A nanobody against a bacterial cold shock domain

A phenylalanine lies on a beta strand of our target, with other aromatic rings close by and charged side chains around them. The target is a cold shock domain-containing protein from a Thermomicrobiales bacterium, and the binder is a nanobody. Every structure and outcome here comes from computation, and none from measurement.

Target sequence: MQRAVAAAPRVDSSTLPVGTGIVDRFDEVKGFGFIRQSAGGSDVFFHQSSVRGVRPRVGDEVEFRLGQGEKGPRGEEVRVLLNNEDYY

Starting nanobody: QVQLVESGGGLVQAGGSLRLSCAASGYPLSSYLNGWYRQAPGKERELVAGIEPGDGRTYYADSVKGRFTISRDNAKNTVYLQMNSLKPEDTAVYYCAAISLTRDLSSYWGQGTQVTVSS

Computed backbone of the complex, before any changes:
Amino acid sequence: MQRAVAAAPRVDSSTLPVGTGIVDRFDEVKGFGFIRQSAGGSDVFFHQSSVRGVRPRVGDEVEFRLGQGEKGPRGEEVRVLLNNEDYY
Amino acid sequence: QVQLVESGGGLVQAGGSLRLSCAASGYPLSSYLNGWYRQAPGKERELVAGIEPGDGRTYYADSVKGRFTISRDNAKNTVYLQMNSLKPEDTAVYYCAAISLTRDLSSYWGQGTQVTVSS
């Protein structure tokens, strides 16, 4: 009975498949970018509000949840994969 | 040629409201990502709010969440920014943008409209 009144999860993207890729475009003023997927396929659009952690730059390797938007694939929970700093 | 014209700016006291409009000619705004950006003197231009083509997913800067609302009226080819609970920190020139969702992220910008919030 109590389960139905609990706060809803805020992250629906947790059920989306995980992808990786390289940031191919990112415009810091506009706040939008594109990821070239490592597995191939269409480029993935993302907005800065979907970024978690450090802000991506062109050339960064990222992990993301692969969603769908009106104009094609869309990235959720985009995270830059940092070299060596993940040790700690 | 695409032209974007902002209107609705002005002087308002803190706590007040303004509604900005961005009317476009030459292109349907619904085909673009539409954004409101602002630039205060001595600061970089920053995203305030955005609305995607199609489903109309919206974005807001943290500093304006809960106070500002972006919307689009496709029949009037116009994007709006409803600004409530205005603060002096919201003082800036506000720009409307239409951004192509292509790899070059090409964009069209309006001339800007001044919003001044007095205490």

Numbering is sequential along each chain, with no antibody scheme. Replaced residues are always the binder's, and the residues they touch are the target's. Each round modifies the current lead and is compared with it. We begin with a design that the model cannot place reliably on the target.

Q: Does predicted binding rise after R to K at position 57 and Y to F at position 59, two CDR2 residues with no established contacts?

A: No, it stays about flat. These conservative replacements leave the placement just as uncertain, and we keep the starting design.

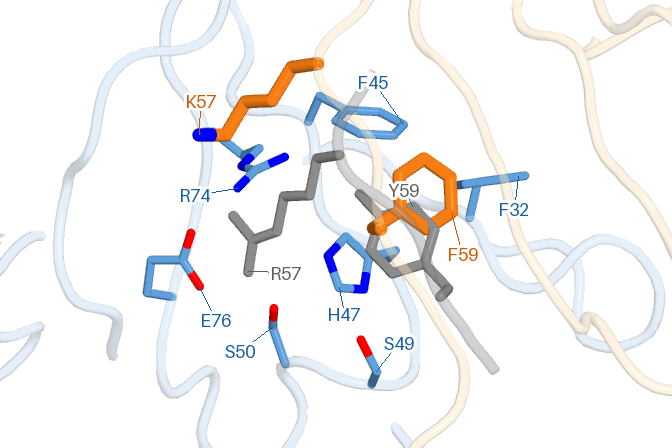
R to K at 57 and Y to F at 59 near target H47 and R74, with old side chains gray, new ones orange and target residues blue. The close-ups each come from a single predicted structure, whose polar contacts are dashed; the text follows the consensus of the predictions, so the two can differ.

Q: Do L to Y at position 33 in CDR1 and L to M at position 105 in CDR3, neither with known contacts, make a better predicted binder?

A: Yes, a far better one, which becomes the current lead. Y33 rests against target F32 and H47 and hydrogen bonds to H47. M105 lies against R25, D27, K30, F32 and F34, with a backbone hydrogen bond to K30. A polar ring and a flexible, greasy chain plausibly suit this aromatic patch, though we cannot divide the credit.

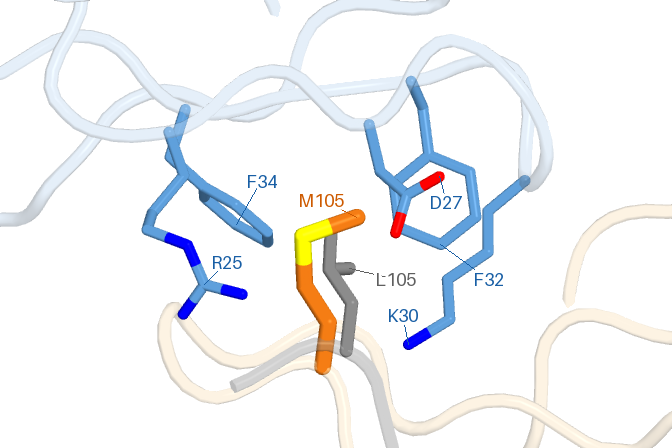
L to M at 105 beside target R25, D27, K30, F32 and F34.

Q: In CDR2, E52 touches target F45 and forms a salt bridge with R74, while P53 leans on K71. Are E to I at position 52 and P to Y at position 53 favourable or unfavourable?

A: Strongly unfavourable in the prediction, which no longer settles on a placement. Isoleucine cannot pair with arginine, and losing proline may loosen the loop. The lead stands.

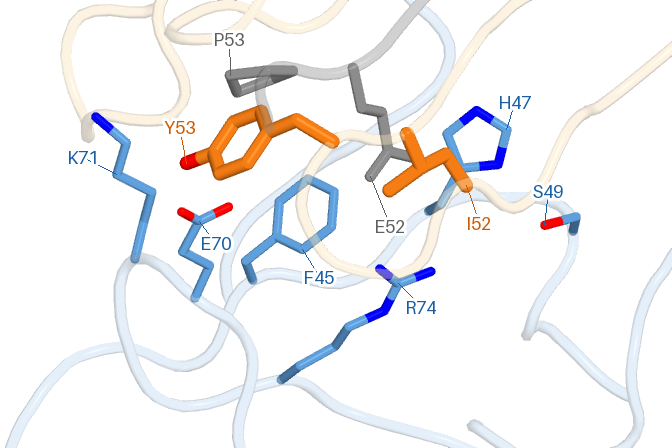
E to I at 52 and P to Y at 53 near target F45, K71 and R74.

Q: Y59 contacts target H47 and S49 and hydrogen bonds to Q48. Does predicted binding rise after Y to G at position 59?

A: No, it falls. Glycine makes no lasting contact, and since it is the only replacement, the tyrosine side chain appears to matter. We keep Y59.

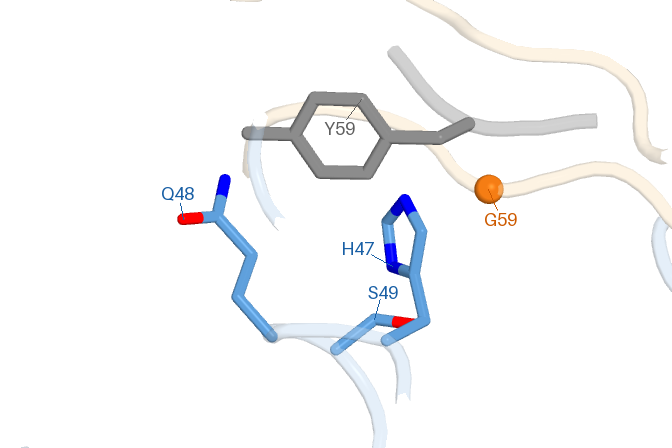
Y to G at 59 beside target H47, Q48 and S49.

Q: R57 bridges to target E76 but lies against the similarly charged R74, and Y59 still meets H47, Q48 and S49. Do R to K at position 57 and Y to D at position 59 make a better predicted binder?

A: No, a worse one, so the lead stays. K57 loses the salt bridge yet keeps the likely repulsion, and D59 reaches only H47. Either loss could be responsible.

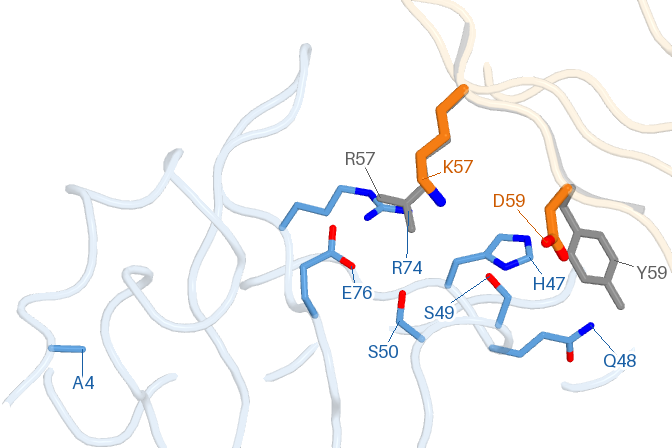
R to K at 57 and Y to D at 59 near target H47, R74 and E76.

Q: R57 sits by target R74 and E76, and L101 in CDR3 covers F32 and F45. Are R to I at position 57 and L to G at position 101 favourable or unfavourable?

A: Strongly unfavourable for predicted binding, and we discard them. No dependable placement remains. Glycine may leave the aromatic rings uncovered, but isoleucine could share the blame.

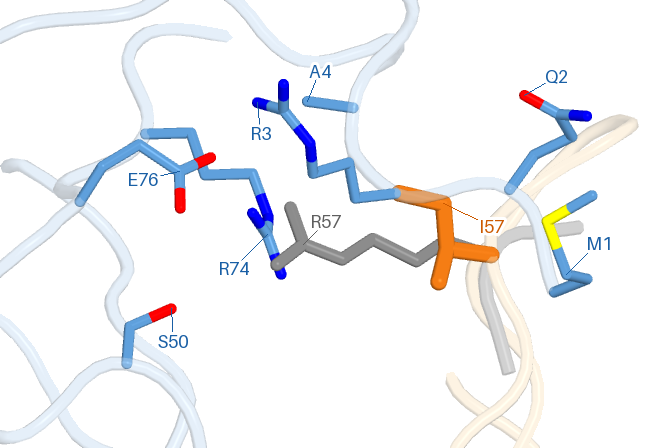
R to I at 57, laid onto the earlier design's pose, near target R74 and E76.

Q: L101 touches target F32 and F45. R103 forms salt bridges with D24 and D43 and a backbone hydrogen bond to R25, but sits near the positive R36. Does predicted binding rise after L to M at position 101 and R to K at position 103?

A: Yes, it rises, and both are carried forward. M101 also reaches K71. K103 keeps those bonds, nestles against F34 and its charged neighbours, and no longer crowds R36. Closer fit and less repulsion may each contribute.

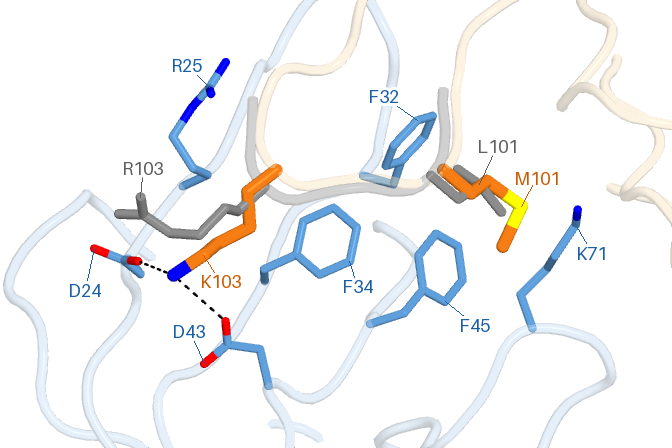
L to M at 101 and R to K at 103 among target D24, F32, F34, D43 and F45.

Q: Y33 holds target F32 and H47, and K103 pairs with D24 and D43. Do Y to A at position 33 and K to R at position 103 make a better predicted binder?

A: No, a far worse one. A33 loses touch with the target, and binder E52, P53 and M101 shed contacts. R103 keeps the salt bridges, though near the positive R25. An earlier lead tolerated arginine here, so the missing ring is the likelier cause. We keep the lead.

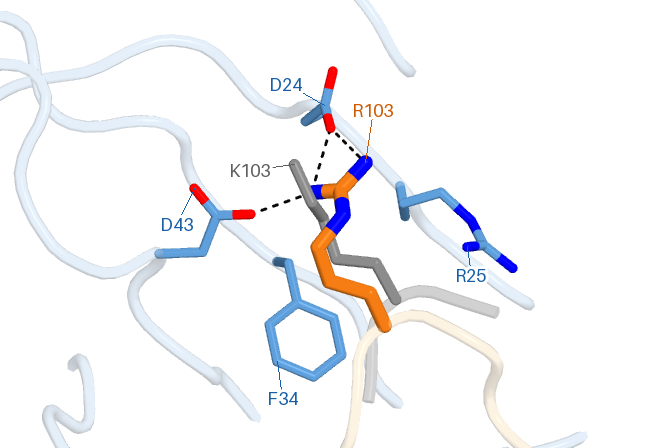
K to R at 103 beside target D24, R25, F34 and D43.

Q: With Y59 against target H47 and S49 and bonded to Q48, is Y to L at position 59 favourable or unfavourable?

A: Unfavourable for predicted binding, so tyrosine stays. Leucine touches only H47. Greasy bulk apparently cannot stand in for a ring with a hydrogen-bonding tip.

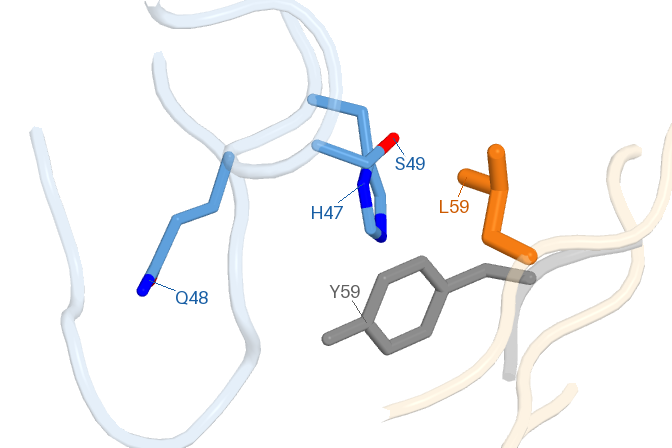
Y to L at 59 beside target H47, Q48 and S49.

Q: R57 touches target A8, P9 and R74 and bridges to E76. Does predicted binding rise after R to F at position 57?

A: Yes, it rises, giving a new lead. F57 lies against R10 and R74, and the nanobody shifts. Binder D55 gains a salt bridge with R74 and a backbone hydrogen bond to E70, and binder L47 meets Q48, while E52, Y59 and M101 give up some packing. An aromatic face suits arginine neighbours, and that, with the repulsion gone, probably outweighs the lost bridge to E76.

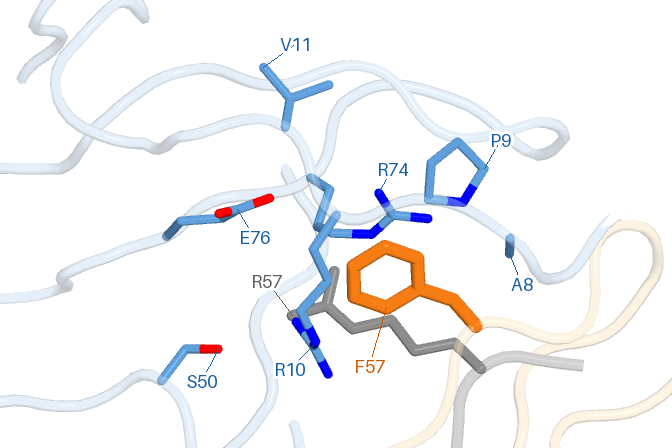
R to F at 57 near target R10, R74 and E76.

Q: P53 leans on target K71, and S107 in CDR3 only grazes K30. Do P to R at position 53 and S to L at position 107 make a better predicted binder?

A: No, a far worse one, with no reliable placement, and the lead holds. Arginine beside K71 may be repelled, although leucine's part is unknown.

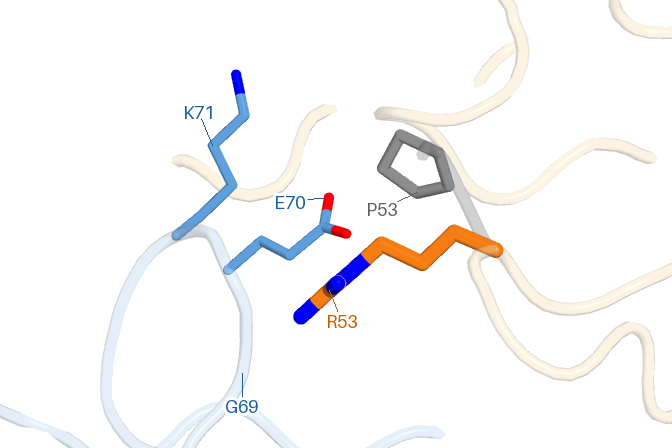
P to R at 53 beside target G69, E70 and K71.

Q: F57 rests on target R10 and R74, and S107 brushes K30. Are F to P at position 57 and S to T at position 107 favourable or unfavourable?

A: Neither; the prediction looks neutral, and the lead is unchanged. P57 hardly reaches R74, but T107 touches and hydrogen bonds to K30, and binder Y59 regains its bond to Q48. Gains and losses may cancel.

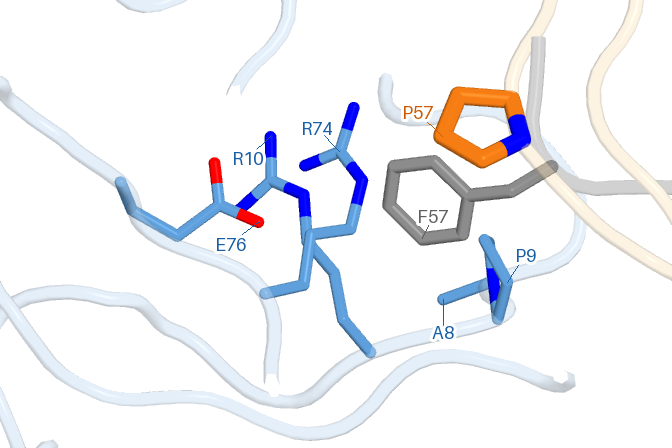
F to P at 57 near target R10 and R74.

Q: G56 in CDR2 has no lasting contact, while M105 spans target R25, D27, K30, F32 and F34. Does predicted binding rise after G to S at position 56 and M to L at position 105?

A: No, it falls, and we drop both. L105 keeps the backbone bond but stops packing against K30 and F34, perhaps for lack of reach. S56 touches nothing steadily, yet could disturb its loop, since binder D55 lets go of E70.

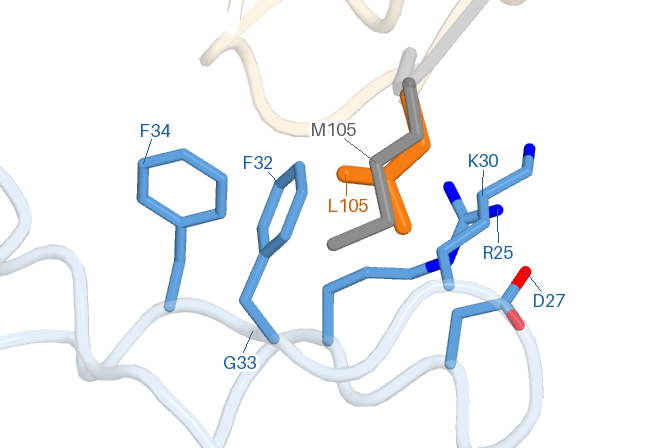
M to L at 105 beside target K30, F32 and F34.

Q: K103 pairs with target D24 and D43, and M105 lies over F32 and F34, bonded to K30. Do K to G at position 103 and M to F at position 105 make a better predicted binder?

A: No, a far worse one, so the lead stays. G103 merely skims R25. F105 packs broadly but loses the backbone bond to K30. The vanished salt bridges are a likely cause, though not an isolated one.

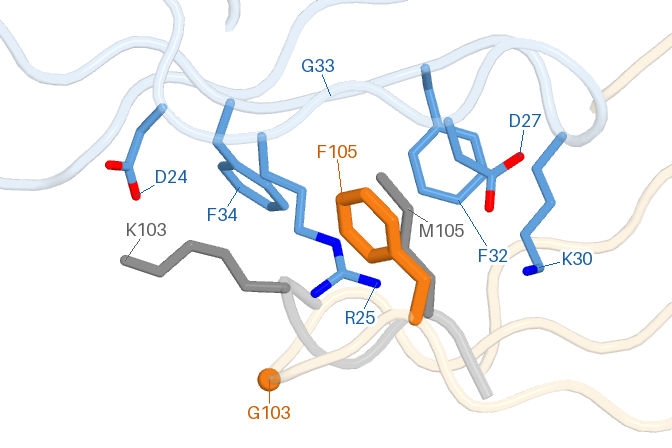
K to G at 103 and M to F at 105 near target D24, R25, K30 and F34.

Q: Y59 now touches target F45 and H47 and hydrogen bonds to R74, while T102 in CDR3 grazes F34. Are Y to L at position 59 and T to M at position 102 favourable or unfavourable?

A: Strongly unfavourable in the prediction, and neither is kept. The model cannot place this variant with confidence. Leucine has already cost something on its own, and methionine may add crowding.

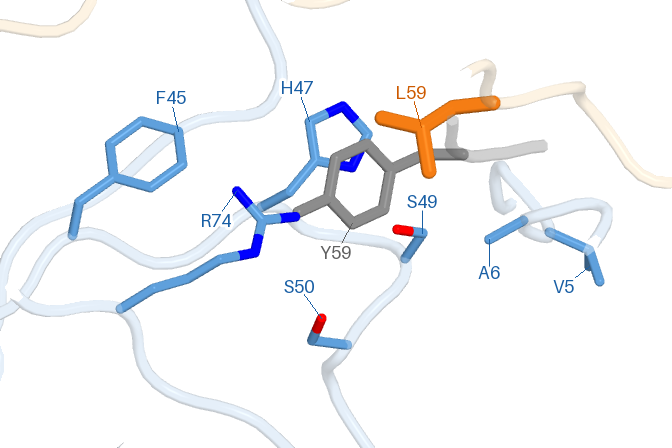
Y to L at 59 near target F45, H47 and R74.

Q: G54 in CDR2 brushes target E70, and F57 rests on R10 and R74. Does predicted binding rise after G to R at position 54 and F to N at position 57?

A: No, it falls steeply, leaving the lead in place. R54 reaches E70 but brings positive charge near K71. N57 scarcely meets R74, and binder D55 loses its salt bridge. Repulsion and lost packing probably combine.

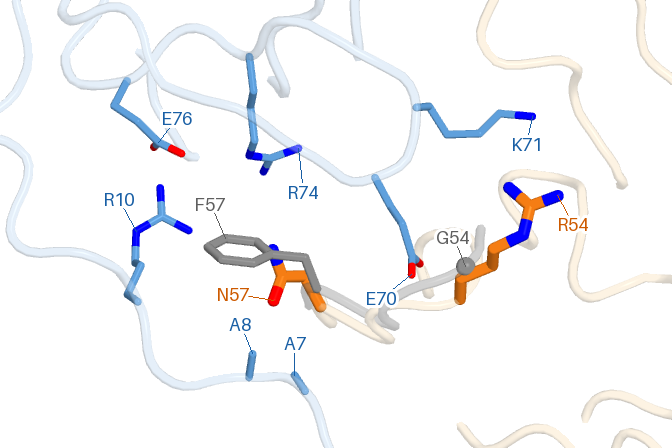
G to R at 54 and F to N at 57 near target R10, E70, K71 and R74.

Q: Does F to L at position 57, on its own, make a better predicted binder than the ring that lies against target R10 and R74?

A: No, a worse one. L57 only skims A8 and R74, and binder D55 again loses its bridge. The flat ring seems to offer more than greasiness, and we keep it.

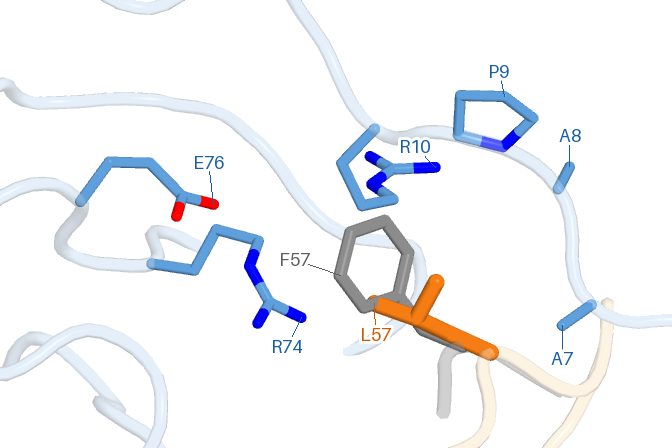
F to L at 57 near target A8, R10 and R74.

Q: D104 in CDR3 just brushes target R25. Is D to T at position 104 favourable or unfavourable?

A: Neither; predicted binding looks about the same. Threonine touches R25 just as lightly, suggesting that this charge contributes little. The lead keeps D104.

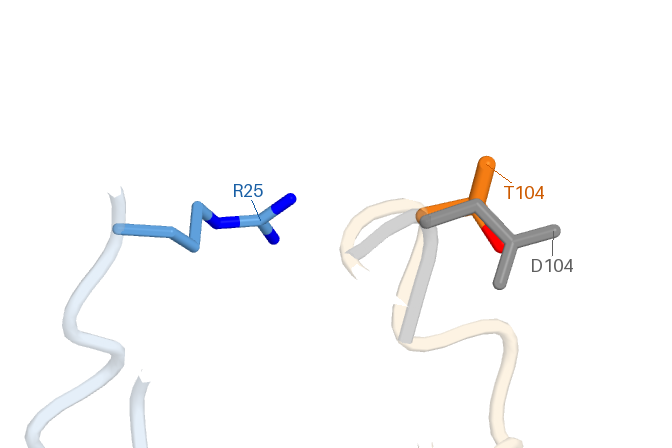
D to T at 104 beside target R25.

Q: P53 leans on target K71, and G54 grazes E70. Does predicted binding rise after P to I at position 53 and G to D at position 54?

A: No, it falls, and the lead stands. I53 still touches K71, but D54 puts negative charge beside E70, and binder D55 loses its bonds to E70 and R74. Repulsion or a reshaped loop could explain this.

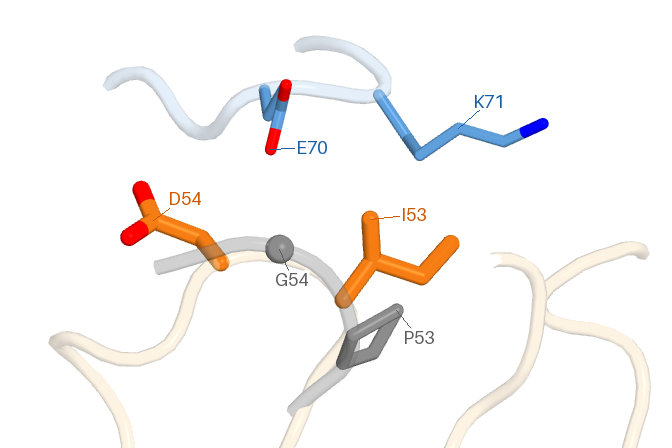
P to I at 53 and G to D at 54 beside target E70 and K71.

The best design overall therefore carries Y33, F57, M101, K103 and M105. It is predicted to bind far better than the start, with moderate confidence in the modelled interface.

Final nanobody: QVQLVESGGGLVQAGGSLRLSCAASGYPLSSYYNGWYRQAPGKERELVAGIEPGDGFTYYADSVKGRFTISRDNAKNTVYLQMNSLKPEDTAVYYCAAISMTKDMSSYWGQGTQVTVSS

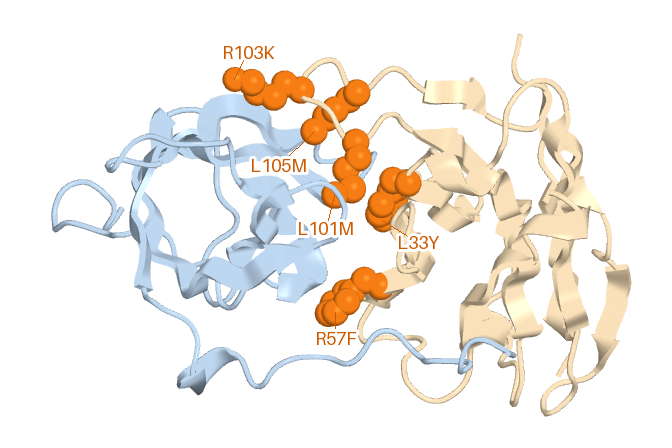
The whole final complex, target pale blue and binder pale orange, with side chains that differ from the start as orange spheres.

What does this target want? The predictions favour covering its aromatic patch, with tyrosine at binder position 33 against F32 and H47, methionine at 105 over F32 and F34, and methionine at 101 on F45. They favour lysine at 103 to meet target D24 and D43. Around target R74 they favour phenylalanine at 57, tyrosine at 59 and the binder's acidic E52 and D55. The evidence is cleanest at 57 and 59, where replacements were tested alone.

The same predictions argue against trimming the side chains at 33, 59, 101 and 103, and against leucine in place of the rings at 57 and 59. They also favour leaving binder P53 and G54 as they are, and avoiding like charges beside target E70, K71 and R74.